Researcher: The target is a CTP/GMP synthase operon protein from Halobacteria: MQVIVAGADESEIADPIDAEGHDVTAIDVADGTSLADAGIENTDVYLLTEMAQATSIAVAKDHNPDVRVVVYAEGSLPEFATRQADLVIDPALLDPEAVAEELA

The starting nanobody, numbered sequentially along its chain, is: QVQLVESGGGLVQAGGSLRLSCAASGRTGEIYYAAWFRRAPGKEREFVAAIIISSGRTYYTDSVKGRFTISRDHAKNTVSLQMNSLRPEDTAVYYCAALLDERYITLEGLSWGQGTRVTVSA

In silico complex, binder last:
Amino acid sequence: MQVIVAGADESEIADPIDAEGHDVTAIDVADGTSLADAGIENTDVYLLTEMAQATSIAVAKDHNPDVRVVVYAEGSLPEFATRQADLVIDPALLDPEAVAEELA
Amino acid sequence: QVQLVESGGGLVQAGGSLRLSCAASGRTGEIYYAAWFRRAPGKEREFVAAIIISSGRTYYTDSVKGRFTISRDHAKNTVSLQMNSLRPEDTAVYYCAALLDERYITLEGLSWGQGTRVTVSA
């Protein structure tokens, strides 16, 4: 799979996803330019690691309506983004390796 | 709503075994994620083991891998934790937890049991 990991990735979830054999592109700040440059139009999974960047979900969906959106972060997803996320996971309930296995 | 009741705790010597059970009642057919957490004296509650009901996959914290096994008995609506090769550091109150919403695997969504005490003596 082609996966974009957006945000600081404090839990280092990009590593086990890469180890599963997926093609991972990491970006720090997700906006229209950085998502396009990372290849969002051809991406299978958009994985957001920061709730503060939740507006990027709409930008990702605008470029690729079929992209699967996964949020892997502490805290609550803002209400405007809840219908656009396909999966929301608190790191306390599943560690990065477990999430990488469930994505496959 | 789901209600969870743990049982099987007790006093055991190091190297021994215990089997914890979590009986679920209510909307049990919709449980997506079930887990065991534990709280040792003076510490925060920590993750021990989980099972994703749809995939059947199980996950463990590193300190219990190879010693603990989480399993599900669909017919009895129970989730169990088999604890082998117990150590004094496994001493804690063990809590069963469950989630009904497959899109949100979050702490605020968990239903919790009341806990069962496990004491492992040297």

Modeller: All effects on binding are estimated from modelled structures, and none has been tested experimentally.

Researcher: What do Y104T and T106S do in the binder's CDR3?

Modeller: Predicted affinity falls. Y104 hydrogen-bonds to the backbone of target T82 and rests against V88, whereas the shorter threonine loses the bond and only grazes V88. Position 106 makes little contact either way. The starting design remains the parent.

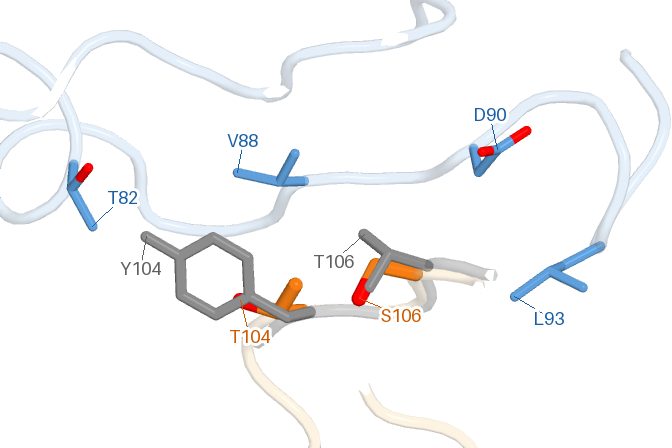
Y104T and T106S near target T82, V88, D90 and L93, with old side chains gray, new ones orange and target residues blue. Each close-up shows one of several predicted models, with close polar atoms joined by dashes; only those that persist from model to model count as bonds in the text.

Researcher: What about Y59K in CDR2 with L110Y in CDR3?

Modeller: This variant is predicted to bind far more weakly. Y59 lies against target L94, A98, E101 and E102 and hydrogen-bonds to E102, while binder L110 meets target L93. The variant has no reliable pose, so its new contacts are unknown.

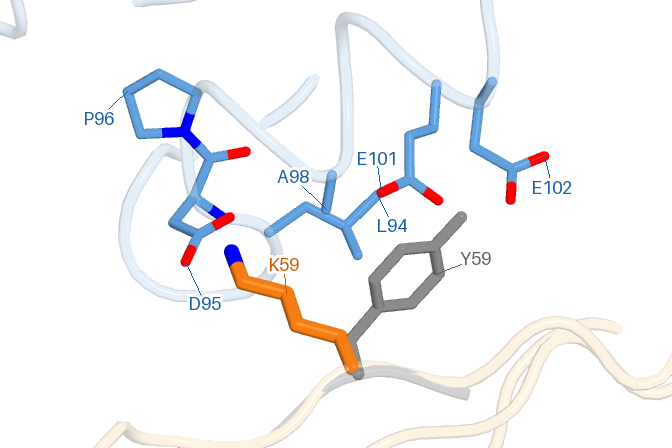
Y59K, with the variant laid onto the parent's pose, near target L94, A98, E101 and E102.

Researcher: And I52N with L110F?

Modeller: The modelled interface deteriorates sharply, leaving no dependable placement. I52 in CDR2 sits against target L94 and E102. Polar asparagine may suit that leucine poorly, or phenylalanine may crowd target L93.

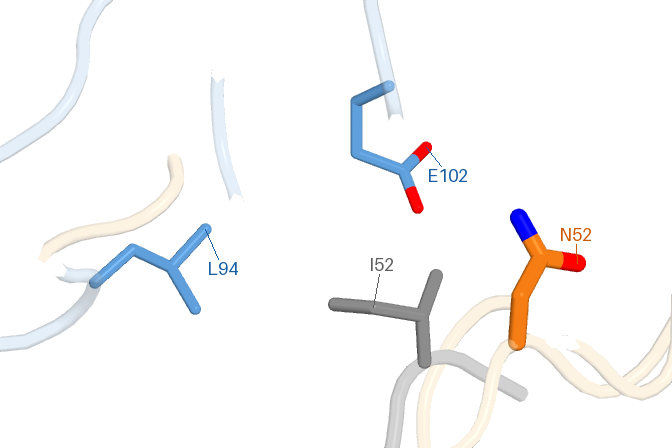
I52N beside target L94 and E102.

Researcher: How do R103W and I105L fare?

Modeller: Predicted affinity is about the same, and the parent stays. Both positions keep their backbone hydrogen bonds to target V88, and 105 also keeps its bond to D90. Such main-chain pairing can tolerate different side chains. L105 still touches target I89 but trades L93 for L94.

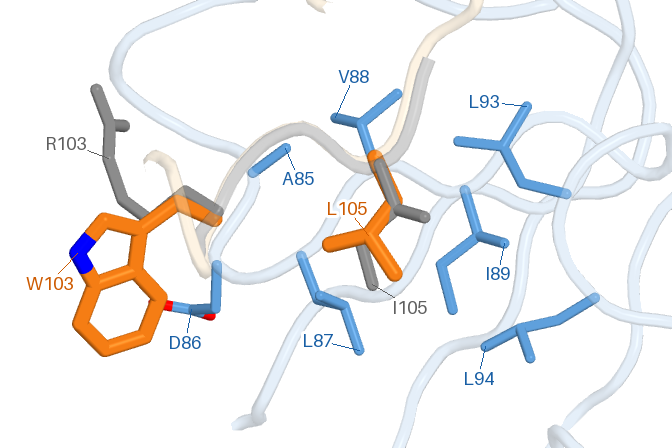
R103W and I105L along target V88, I89, L93 and L94.

Researcher: What happens with L107P and L110E?

Modeller: Predicted affinity falls steeply, and the pose is uncertain. Binder L107 covers target D90, A92 and L93, the last shared with binder L110. Proline may distort the loop, and glutamate would put a charge beside a hydrophobic side chain.

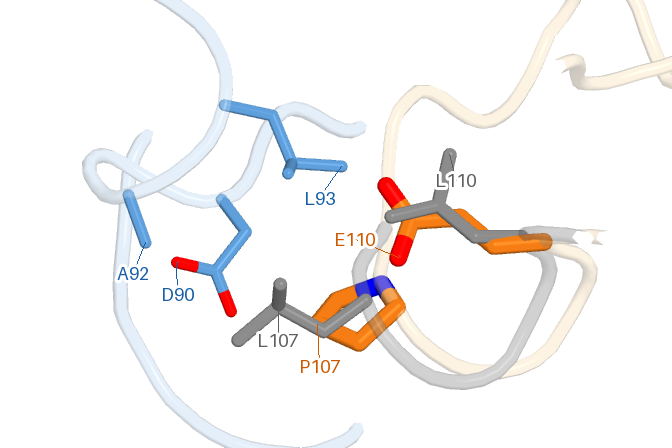
L107P and L110E near target D90, A92 and L93.

Researcher: What of Y33N in CDR1 with I105V?

Modeller: Much weaker binding is predicted, with no trustworthy pose. Y33 hydrogen-bonds to the backbone of target L93 and leans on L93 and L94. Asparagine probably lacks that reach, while valine offers target I89 less surface.

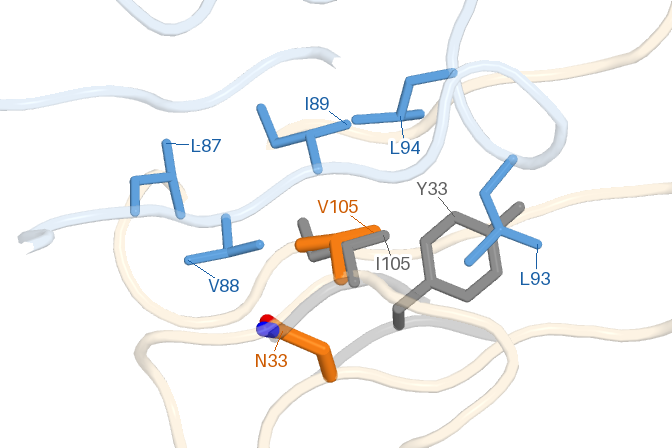
Y33N and I105V near target I89, L93 and L94.

Researcher: And I105V paired with L110W?

Modeller: The modelled interface deteriorates greatly, and the binder cannot be placed reliably. Both original side chains touch target L93. Shrinking one while enlarging the other may spoil the fit around it.

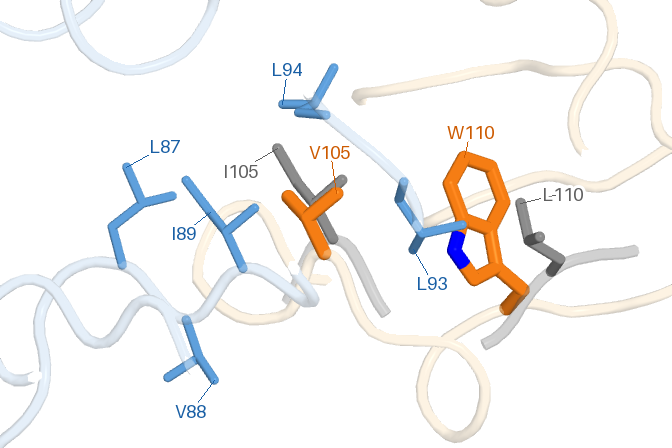
I105V and L110W near target I89, L93 and L94.

Researcher: What about L107T with L110G?

Modeller: Predicted affinity falls a long way, again without a clear pose. The variant gives up hydrophobic cover over target L93 at both positions, and glycine may also loosen the loop.

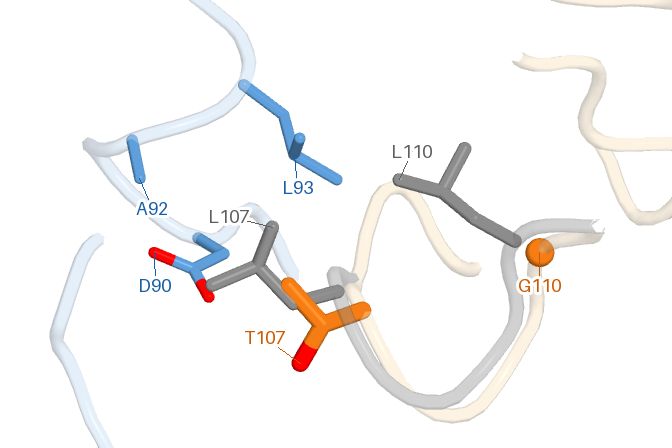
L107T and L110G beside target D90, A92 and L93.

Researcher: How does I105L do with L110A?

Modeller: It is predicted to bind more tightly and becomes the parent. L105 keeps the backbone bonds to target V88 and D90 and the contact with I89, shifting from L93 to L94. A110 has no lasting target contact, so leucine's packing there is evidently dispensable in this setting. The contacts don't readily explain the gain, and neither mutation is tested alone.

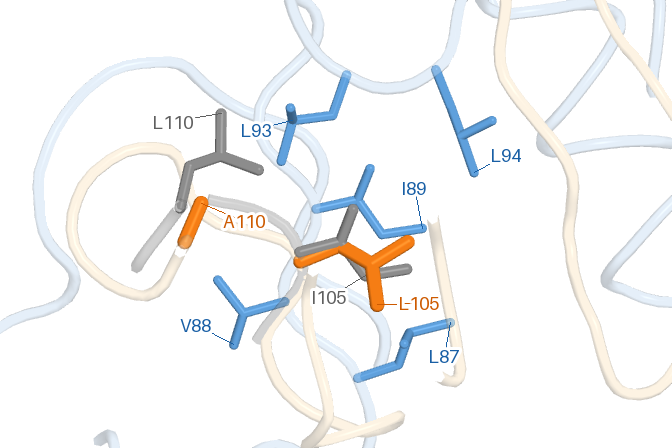
I105L and L110A near target V88, I89, L93 and L94.

Researcher: On that parent, what do Y33L and I52Y do?

Modeller: The modelled interface deteriorates. L33 still touches target L93 but has no hydroxyl to bond with its backbone, and it loses L94. Position 52 moves from target L94 to E102. Binder T106 gains packing against target V88, but binder R57, L105 and L107 all lose contacts.

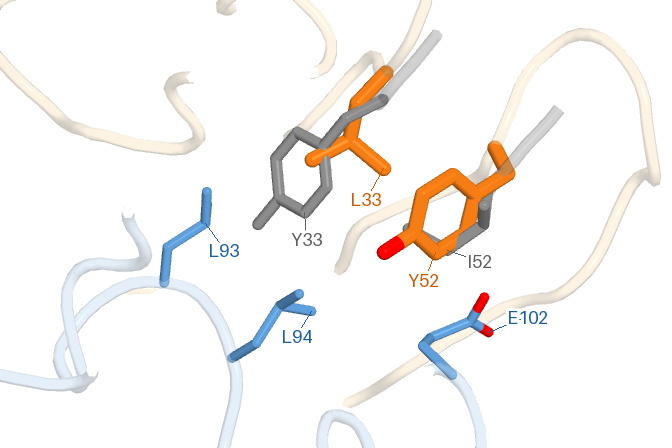
Y33L and I52Y beside target L93, L94 and E102.

Researcher: And Y33R with L105P?

Modeller: Predicted affinity falls drastically, and no pose is convincing. Proline lacks the amide hydrogen that backbone pairing at 105 probably needs. Arginine would also bring a charge to target L93 and L94 in place of an aromatic ring.

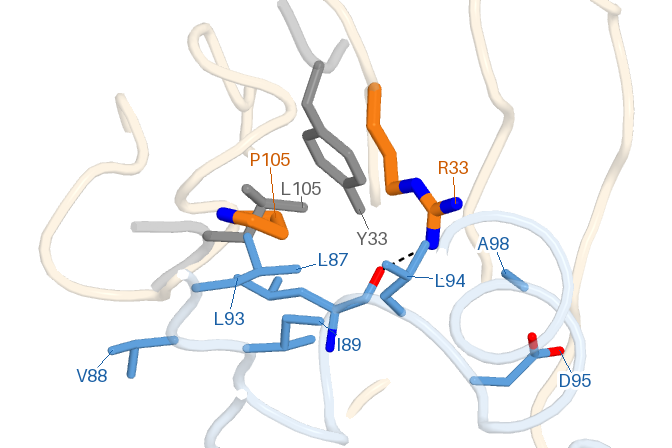
Y33R and L105P near target V88, I89, L93 and L94.

Researcher: What comes of Y59M and E108Y?

Modeller: The variant is predicted to bind much more weakly. M59 keeps target L94 but loses A98 and E102, including the hydrogen bond. Binder R57 picks up target A98 and swaps its backbone bond to E101 for a salt bridge. Position 108 loses only a faint contact with target S76, so Y59M seems the likelier cause.

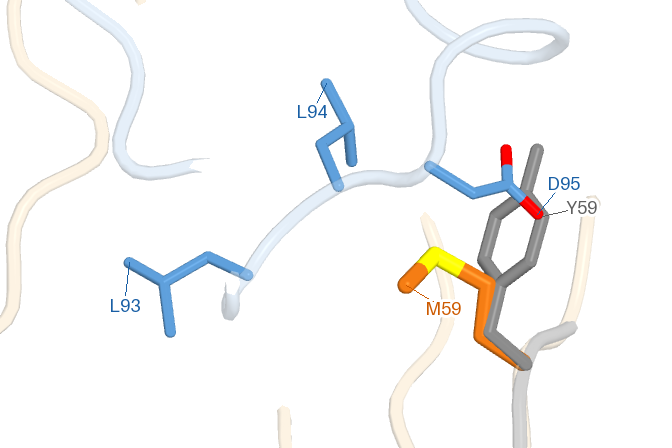
Y59M, with the old binder laid onto the new pose, near target L93, L94 and D95.

Researcher: How about I53W and S55A in CDR2?

Modeller: Predicted affinity is essentially unchanged, so neither is kept. Position 53 has no stable target contact before or after, and S55 only brushes target E102, which alanine no longer does. Binder R57 loses its bond to the backbone of target E101 at little apparent cost.

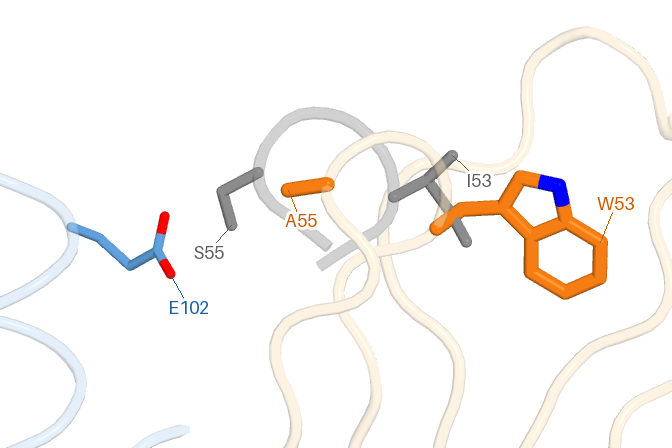
I53W and S55A with target E102.

Researcher: What about the binder mutations E102R and L107E?

Modeller: Weaker binding is predicted. E107 keeps target L93 but gives up packing against D90 and A92, and its negative charge sits near D90, probably repelling it. Binder position 102 only skims target L87 either way. A new bond from binder R103 to the backbone of target T82 does not appear to compensate.

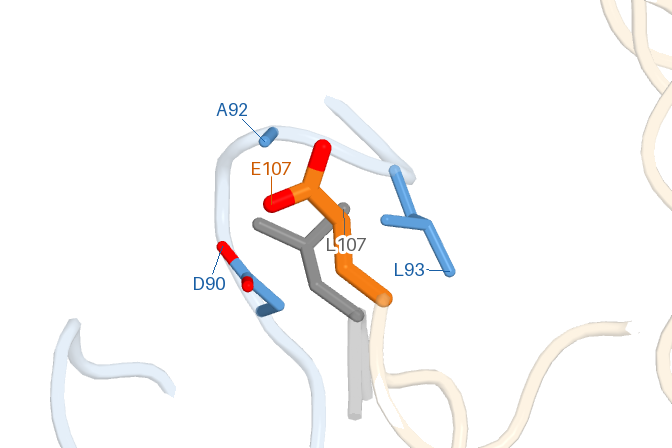
L107E beside target D90, A92 and L93.

Researcher: And Y33I with R103W?

Modeller: The modelled interface deteriorates severely. I33 loses the bond to target L93 and hardly reaches L93 or L94. W103 keeps its backbone pairing and adds target D86. Other contacts form too, but binder Y104, L105 and L107 lose their hold on target T82, L94 and D90, respectively. Since R103W appears in an earlier neutral variant, suspicion falls on Y33I.

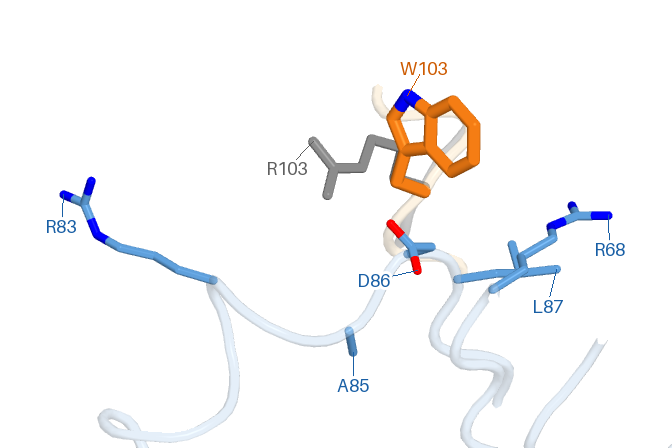
R103W near target R68, R83, A85, D86 and L87.

Researcher: What do L99I and Y104R do?

Modeller: Predicted affinity rises, making this the new parent. Like tyrosine, R104 hydrogen-bonds to the backbone of target T82 and lies against V88. Position 99 stays at the fringe of target L93. Arginine's positive charge may suit this acidic target, but the contacts show no clear cause, and either mutation could contribute.

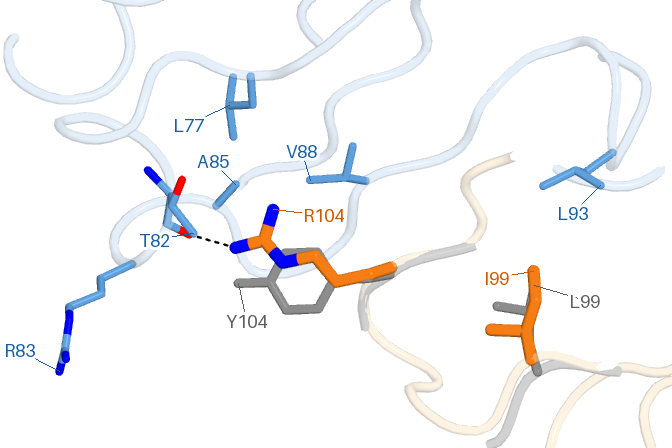
L99I and Y104R near target T82, V88 and L93.

Researcher: What if I99L and L105I restore the starting residues there?

Modeller: Predicted affinity falls sharply. I105 keeps the backbone bonds and touches target I89, L94 and now L93, while binder L99 remains marginal. Binder R103 even gains a bond to the backbone of target A85. These contacts don't account for the loss.

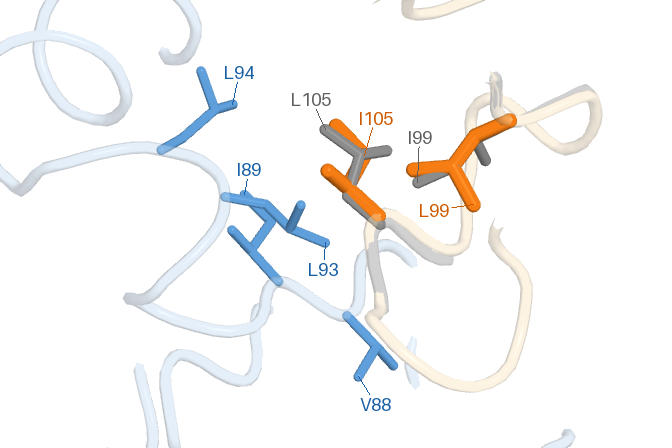
I99L and L105I near target V88, I89, L93 and L94.

Researcher: How do Y33A and I52H fare?

Modeller: This variant is predicted to bind far more weakly and has no settled pose. Alanine removes the ring and hydroxyl that engage target L93 and L94. In this parent I52 only grazes target E102, which points toward Y33A, though histidine could add its own disruption.

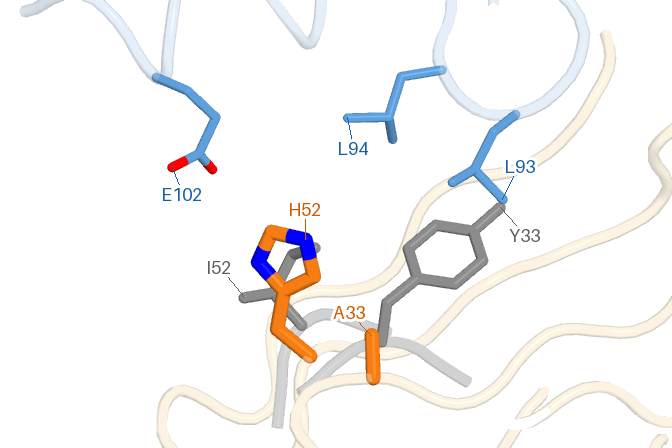
Y33A and I52H beside target L93, L94 and E102.

Researcher: And Y59G with R104S?

Modeller: The modelled interface deteriorates greatly. G59 abandons target L94, A98 and E102, while S104 loses the bond to target T82 and scarcely reaches V88. Binder Y33 also slips off target L94. A new salt bridge from binder R57 to target E101 seems a poor substitute.

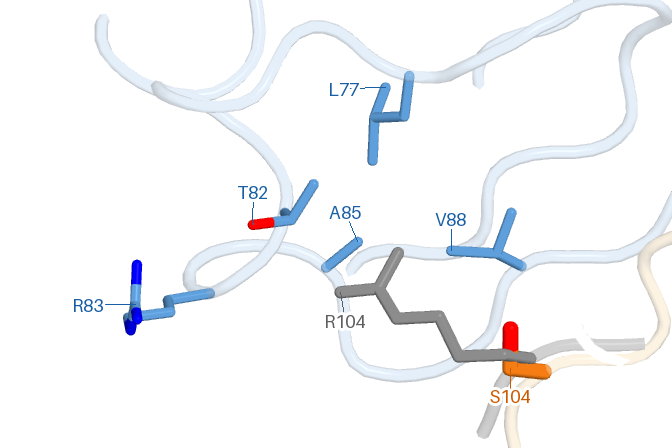
R104S near target L77, T82, R83, A85 and V88.

Researcher: Which design is best overall?

Modeller: The one carrying L99I, Y104R, I105L and L110A. It is predicted to bind far more tightly than the start, with a confidently modelled interface: QVQLVESGGGLVQAGGSLRLSCAASGRTGEIYYAAWFRRAPGKEREFVAAIIISSGRTYYTDSVKGRFTISRDHAKNTVSLQMNSLRPEDTAVYYCAAILDERRLTLEGASWGQGTRVTVSA

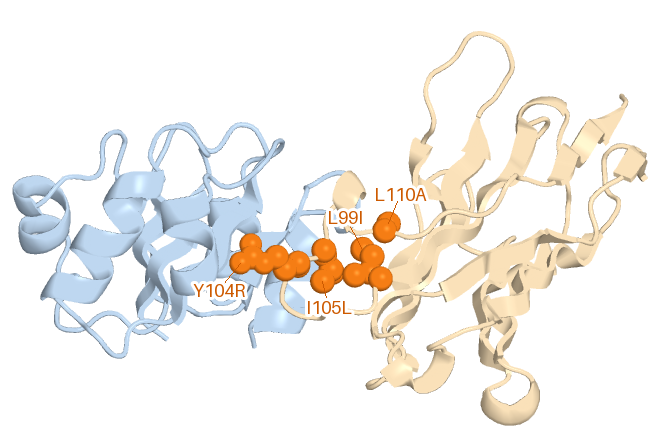
The whole final complex, with the target pale blue, the binder pale orange and side chains that differ from the start as orange spheres.

Researcher: What does this target want from a binder?

Modeller: The predictions favor a CDR3 whose backbone at 103 and 105 pairs with target V88 and D90, together with hydrophobic cover over target L93 and L94. Leucine suits binder 105, against target I89 and L94, and binder 107, against target D90, A92 and L93. The binder's framework F37 adds to the cover on target L93. At 104, a long side chain able to hydrogen-bond to the backbone of target T82 is favored, with arginine in the best design.

They also favor tyrosine at binder 33 and 59, where the rings pack against the target's leucines and the hydroxyls can bond to the L93 backbone and E102, respectively. Every variant replacing either is predicted to bind more weakly. Binder I99 and A110 belong to the best combination despite little direct contact.

The predictions disfavor proline at 105 or 107, a negative charge beside target D90, and short side chains at 104. Variants with an aromatic residue, glutamate or glycine at 110 also fare poorly. Because the mutations come in pairs, these preferences at single positions remain inferences.